# Side-chain swaps in a minibinder against a DUF302 protein

The site on this bacterial DUF302 domain-containing protein posed a mixed chemical problem. Its helices, strands and loops placed hydrophobic side chains among polar and charged groups, so a binder had to cover the former without stranding the latter away from water or a partner.

Target sequence: MGYTTVLDTNDIDAAVARVTEALKGEGFGVLTTIDVEATLRAKLGVEFGPYRILGACNPKLAHAALTHAPALGLLLPCNVTVRTVPGGTEISIIKPTEMFQTLDDPGLAKVAHDADVSLSRVVEALK

Starting binder, 63 residues in three helices: SPEERILAALRRHAEEVERAVRAGDERRALKLFIRYAEEHAASTEEAALFYGIFMYLRNTLGN

Backbone model:
Amino acid sequence: MGYTTVLDTNDIDAAVARVTEALKGEGFGVLTTIDVEATLRAKLGVEFGPYRILGACNPKLAHAALTHAPALGLLLPCNVTVRTVPGGTEISIIKPTEMFQTLDDPGLAKVAHDADVSLSRVVEALK
Amino acid sequence: SPEERILAALRRHAEEVERAVRAGDERRALKLFIRYAEEHAASTEEAALFYGIFMYLRNTLGN
Repeated sequence: MGYTTVLDTNDIDAAVARVTEALKGEGFGVLTTIDVEATLRAKLGVEFGPYRILGACNPKLAHAALTHAPALGLLLPCNVTVRTVPGGTEISIIKPTEMFQTLDDPGLAKVAHDADVSLSRVVEALK
Repeated sequence: SPEERILAALRRHAEEVERAVRAGDERRALKLFIRYAEEHAASTEEAALFYGIFMYLRNTLGN
């Protein structure tokens, strides 16, 4: 259901930096970063280890998606999760084609496919 | 309060997603994330919390 890889570092800041550069190589800018560990520990009492969500946006793909379906605003930008795991730091992304398929909107097929291709390259660059 | 509403939604979302993931129904878990984010999130930051819980449970409990 998604693109996942594990980086060989235990330093989540270093992992975020590597992911940010890989995203930049595919035209994605990181618009938001959320520190999930602190937020959910305080609000839900759930203990997450180091855990970040990067809100990544490729303006060309975002413009195409929002022109077709303006209601997609909350499902954009593309969210990339970064969390520590045994053995390193896990990077994970839902495939846009899987996500948009659940919306039953065939007009999103090309945008979703193009995003899939770009994000696949991001994850391959991190391996 | 709006903060209490979002927290209750996050908890209910986590429970339903966990059940779906443990049942092997990852497509349902994804639909739950989308439904909860659309219904309850007032910002992309709040939607990302629903996303993060979904991804955490899928990657931790899924195959």

All structures and binding outcomes were computed predictions, not measurements. Each mutant was made from the running best and compared with it. Target residues are always marked as such, and all others are the binder's.

## 1. I6F and E26D

Computationally, the binder carrying I6F and E26D bound more favorably than the start, and it became the running best. Position 6 in helix 1 had no stable target contact before or after. In helix 2, the shorter D26 gave up a glancing contact with target M1, while I34 gained one with target T102. These small changes did not clearly explain the gain, and neither swap could be credited alone.

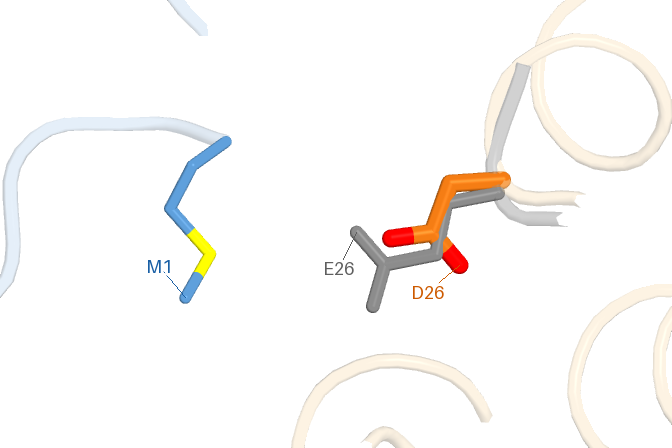
E26D near target M1, with the old side chain gray, the new one orange and the target residue blue. These views use one predicted model apiece and draw its polar contacts as dashes; the text follows the consensus of the predictions, so the two can differ.

## 2. F33Y and Y51H

With F33Y and Y51H, the binder was predicted to bind far worse. Y51 in helix 3 had lain against target N79, T81 and I94, hydrogen-bonding to the target backbone, while F33 in helix 2 had only grazed target L75 and M99. The mutant could not be placed reliably, and either swap may have been responsible.

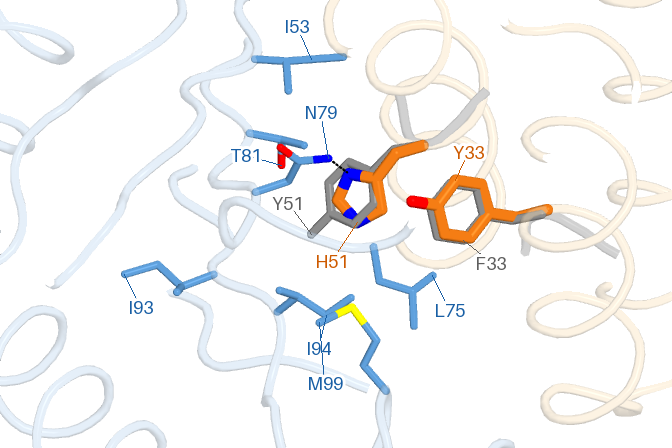
Y51H and F33Y with target L75, N79, T81, I94 and M99.

## 3. Y51F

Y51F was likely a wash and was not kept. Removing the hydroxyl ended the hydrogen bonds to the backbone of target N79 and I94, but the ring retained its packing and also reached target M99. The ring therefore seemed to matter more than the hydroxyl.

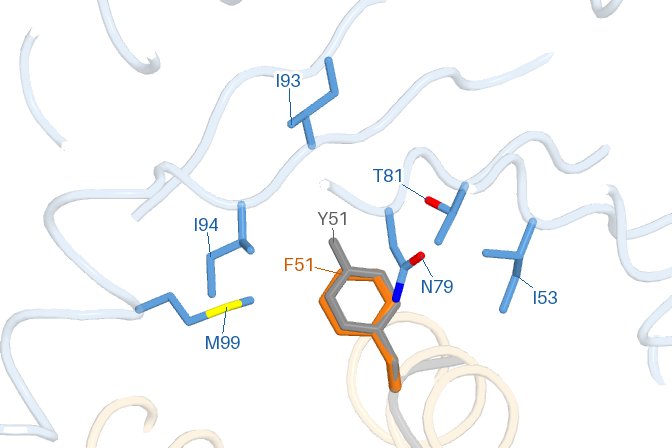
Y51F with target N79, T81, I94 and M99.

## 4. Y56T

For Y56T, predicted binding was far looser. Y56 in helix 3 had rested against the aromatic target residues F48 and Y51. No dependable pose emerged, but a short, branched threonine probably could not replace that broad surface.

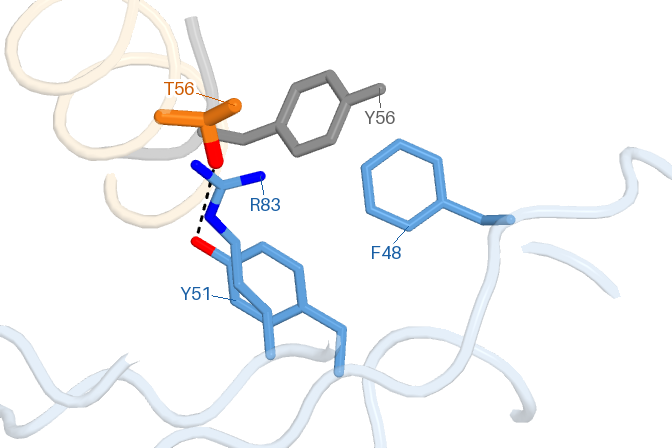
Y56T with target F48, Y51 and R83.

## 5. T44S and T60V

Computationally, the mutant carrying T44S and T60V bound less favorably than the running best. At opposite ends of helix 3, T44 had touched target L74 and T60 had hydrogen-bonded to target R83. Serine lacks threonine's methyl and valine lacks its hydroxyl, so either contact could have suffered. The pose was too uncertain to tell.

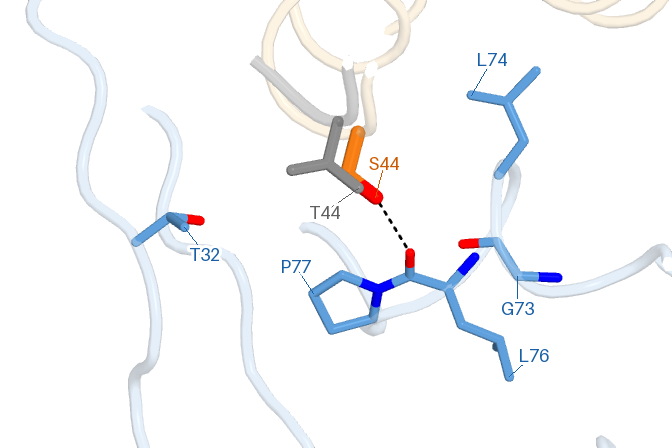
T44S with target T32, L74 and P77.

## 6. Y56F

With Y56F, the binder was expected to bind far worse, and its placement was unresolved. An aromatic ring alone thus appeared insufficient beside target F48 and Y51. Both swaps at this position removed the phenolic hydroxyl, although the packing contacts of Y56 did not explain why it should matter.

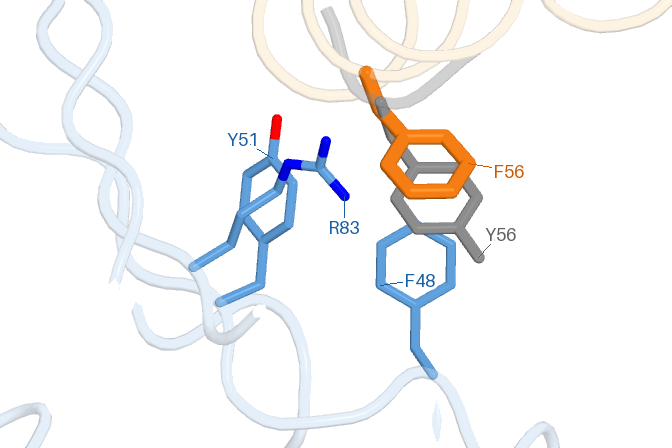
Y56F with target F48, Y51 and R83.

## 7. A14L

A14L was likely an improvement and was carried forward. Alanine at this helix 1 position had no persistent target contact, whereas leucine just reached target L44 and V46, plausibly extending the hydrophobic cover. Elsewhere, E38, L49 and I53 gained contacts with target L75, V36 and L44, respectively, while L7 left target L44 and T44 left target L74.

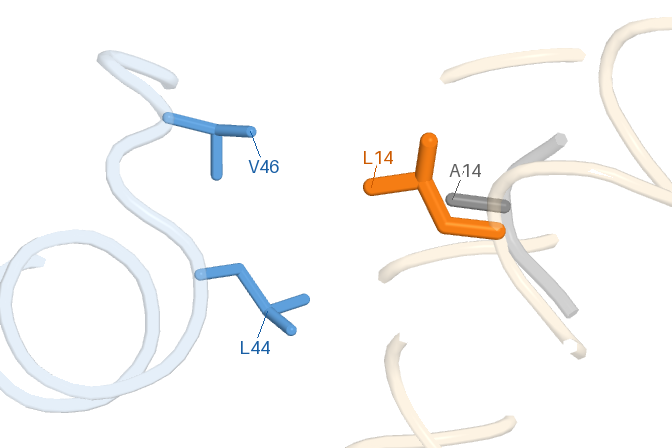
A14L with target L44 and V46.

## 8. Y51S

For Y51S, modelled binding was far looser. Serine hydrogen-bonded to target N79 but lost the ring's packing against target N79, T81 and I94, and L30 also parted from target I94. Since phenylalanine had been tolerated, the likely problem was the missing aromatic bulk.

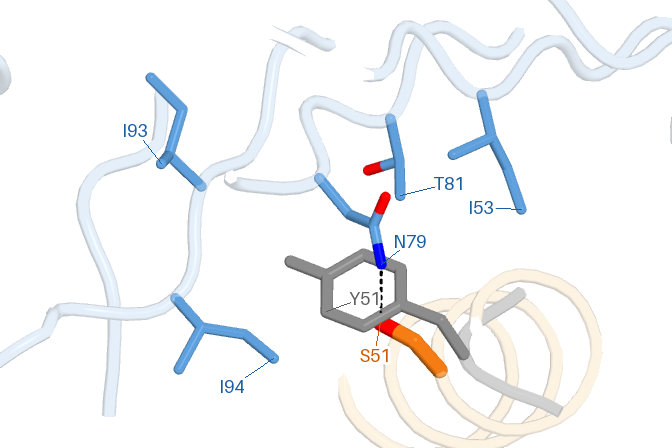
Y51S with target N79, T81 and I94.

## 9. L57Y

Computationally, the binder carrying L57Y bound more favorably, and it became the running best. L57 in helix 3 had made no lasting target contact, but tyrosine lay against target loop residue F48, which L14 now met too. T44 also engaged target L74 and P77. Better cover of target F48 may have outweighed losses elsewhere, including the contact of I53 with target L44.

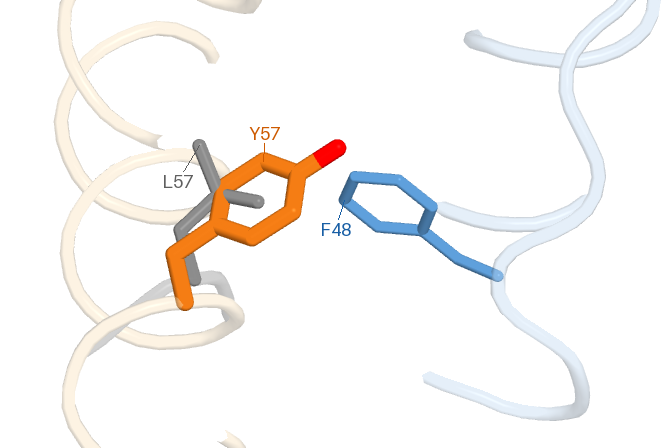
L57Y with target F48.

## 10. F54E

With F54E, the binder was predicted to bind far worse. F54 in helix 3 had covered target I94, which glutamate scarcely reached, and Y57 lost its contact with target F48. A charged carboxylate was probably a poor replacement for a ring beside an aliphatic side chain.

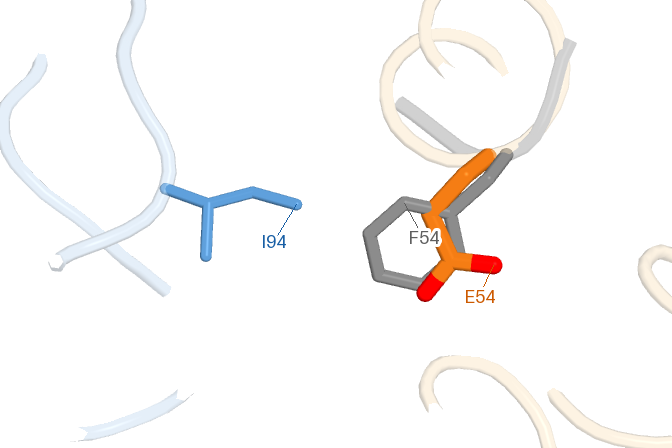
F54E with target I94.

## 11. A42E and L49Y

The pairing of A42E and L49Y was likely a large setback. A42, in a loop, had brushed target L74, and L49 in helix 3 had sat against target T39. Charge beside the leucine or crowding near the threonine could have been responsible, but the swaps were not separated and gave no trustworthy pose.

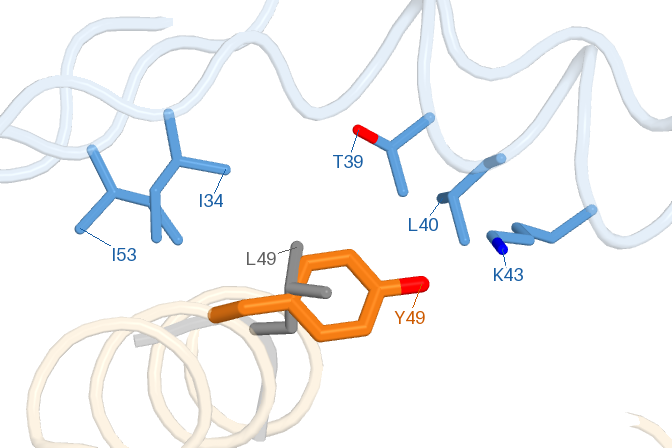
L49Y with target I34, T39, L40, K43 and I53.

## 12. L30A

For L30A, computed binding was far looser. L30 in helix 2 had spanned target I94 and E98, whereas alanine only skimmed target T102. Nearby, F33 lost target L75 and I34 lost target T102, suggesting that leucine's bulk helped seat this helix.

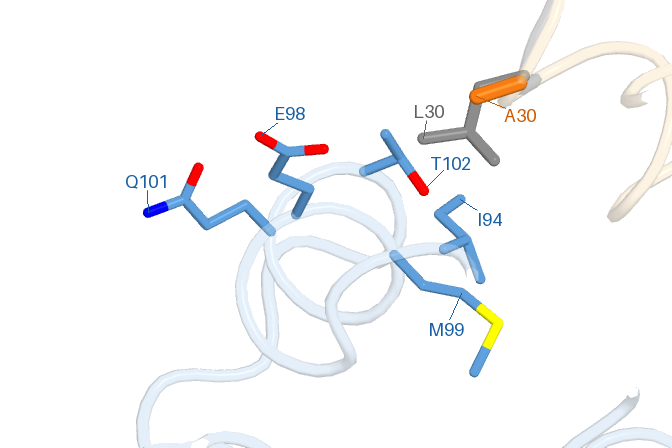
L30A with target I94, E98 and T102.

## 13. M55N

Computationally, the binder carrying M55N bound less favorably than the running best. M55 in helix 3 had stretched across target T81, S92 and I93. Asparagine hydrogen-bonded to target Y51, T81 and S92 but packed only against target T81, and binder Y51 lost its bond to the backbone of target N79. The new polar contacts apparently did not repay the lost packing and the cost of taking an amide out of water.

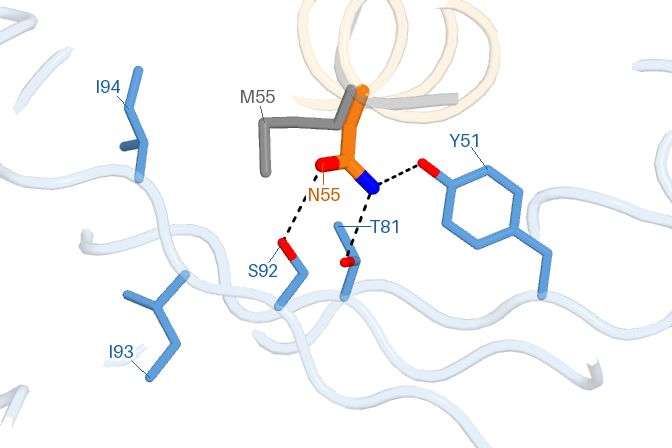
M55N with target Y51, T81, S92 and I93.

## 14. L7T

With L7T, the binder was expected to bind better, and the swap was kept. Both side chains at this helix 1 position touched target K43, but F6 now joined them there. The smaller threonine may have made room for the neighboring ring to reach the lysine.

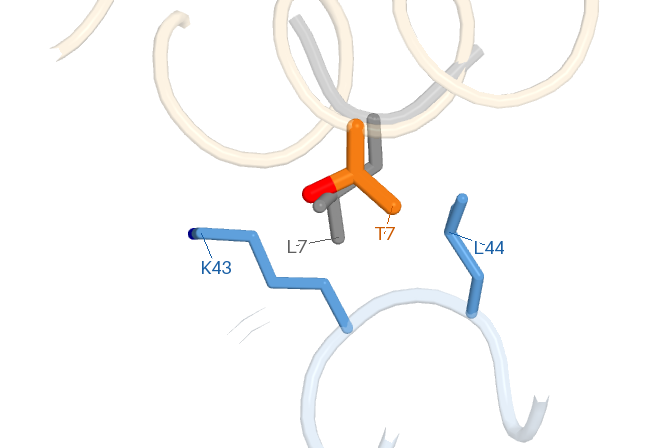
L7T with target K43 and L44.

## 15. Y57F

Y57F was likely a wash, so tyrosine stayed. Phenylalanine preserved the contact with target F48, suggesting that the earlier gain at this position came from the ring and owed little to the hydroxyl.

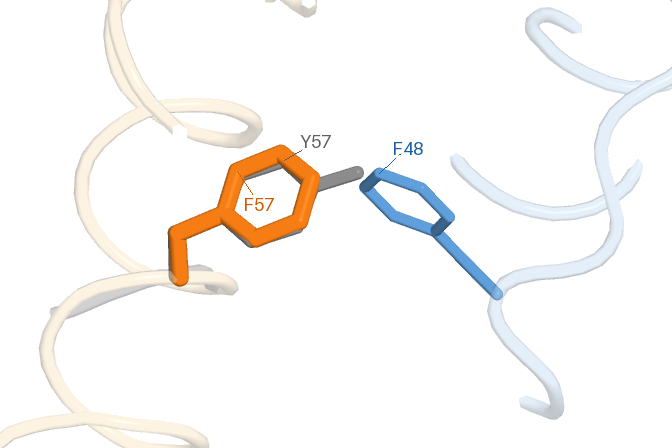
Y57F with target F48.

## 16. L10F

For L10F, predicted binding was far looser. Phenylalanine in helix 1 kept leucine's contact with target L44 and added target L40. However, R11 lost its hydrogen bond to the backbone of target L44, and L14 left target V46 and F48. The larger ring may have wedged the helix away from the surface.

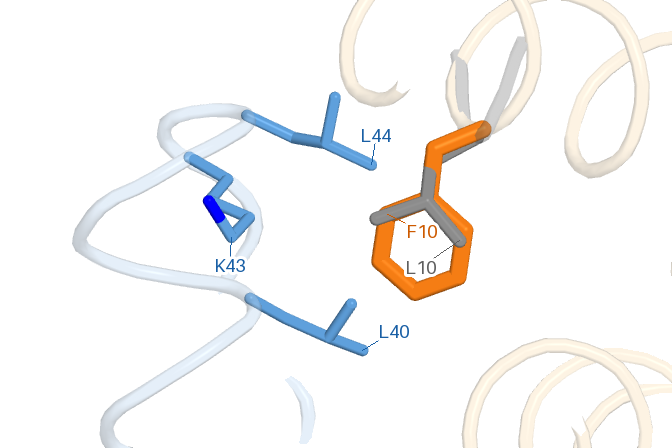
L10F with target L40, K43 and L44.

## What the predictions favored

The best design overall was mutant 14, which carried I6F, L7T, A14L, E26D and L57Y. It was predicted to bind far better than the start, with a confidently modelled interface.

Final sequence: SPEERFTAALRRHLEEVERAVRAGDDRRALKLFIRYAEEHAASTEEAALFYGIFMYYRNTLGN

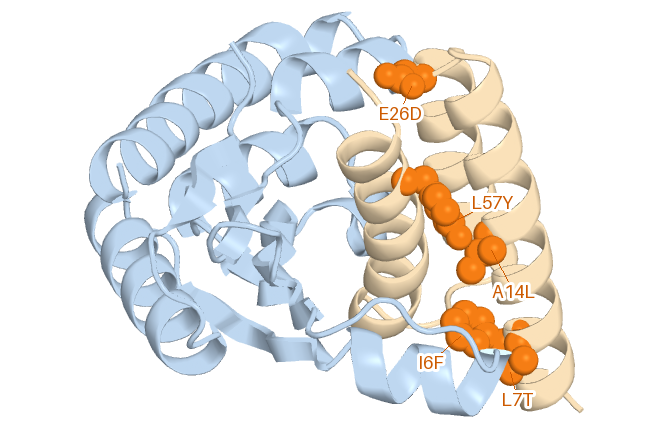
The final complex, with the target pale blue, the binder pale orange and the side chains that differ from the start as orange spheres.

Helix 3 carried much of the interface. The predictions favored tyrosine or phenylalanine at 51, phenylalanine at 54 and methionine at 55, covering the surface around target T81 and I94. Beside target F48, they favored tyrosine specifically at 56 and either ring at 57. Polar contacts completed this helix, with R58 meeting target E98, N59 meeting target E90 and S92, and T60 meeting target R83, although none of these was varied alone.

The other helices called for matched size: leucine at 30 against target I94 and E98, leucines at 10 and 14 along target L44, V46 and F48, and the smaller threonine at 7 beside target K43.

The predictions disfavored small side chains at 30, 51 and 56, charge at 54, a short amide at 55 and an aromatic ring at 10. Overall, they favored close hydrophobic cover, and added hydrogen bonds or bulk did not reliably compensate for disturbing it.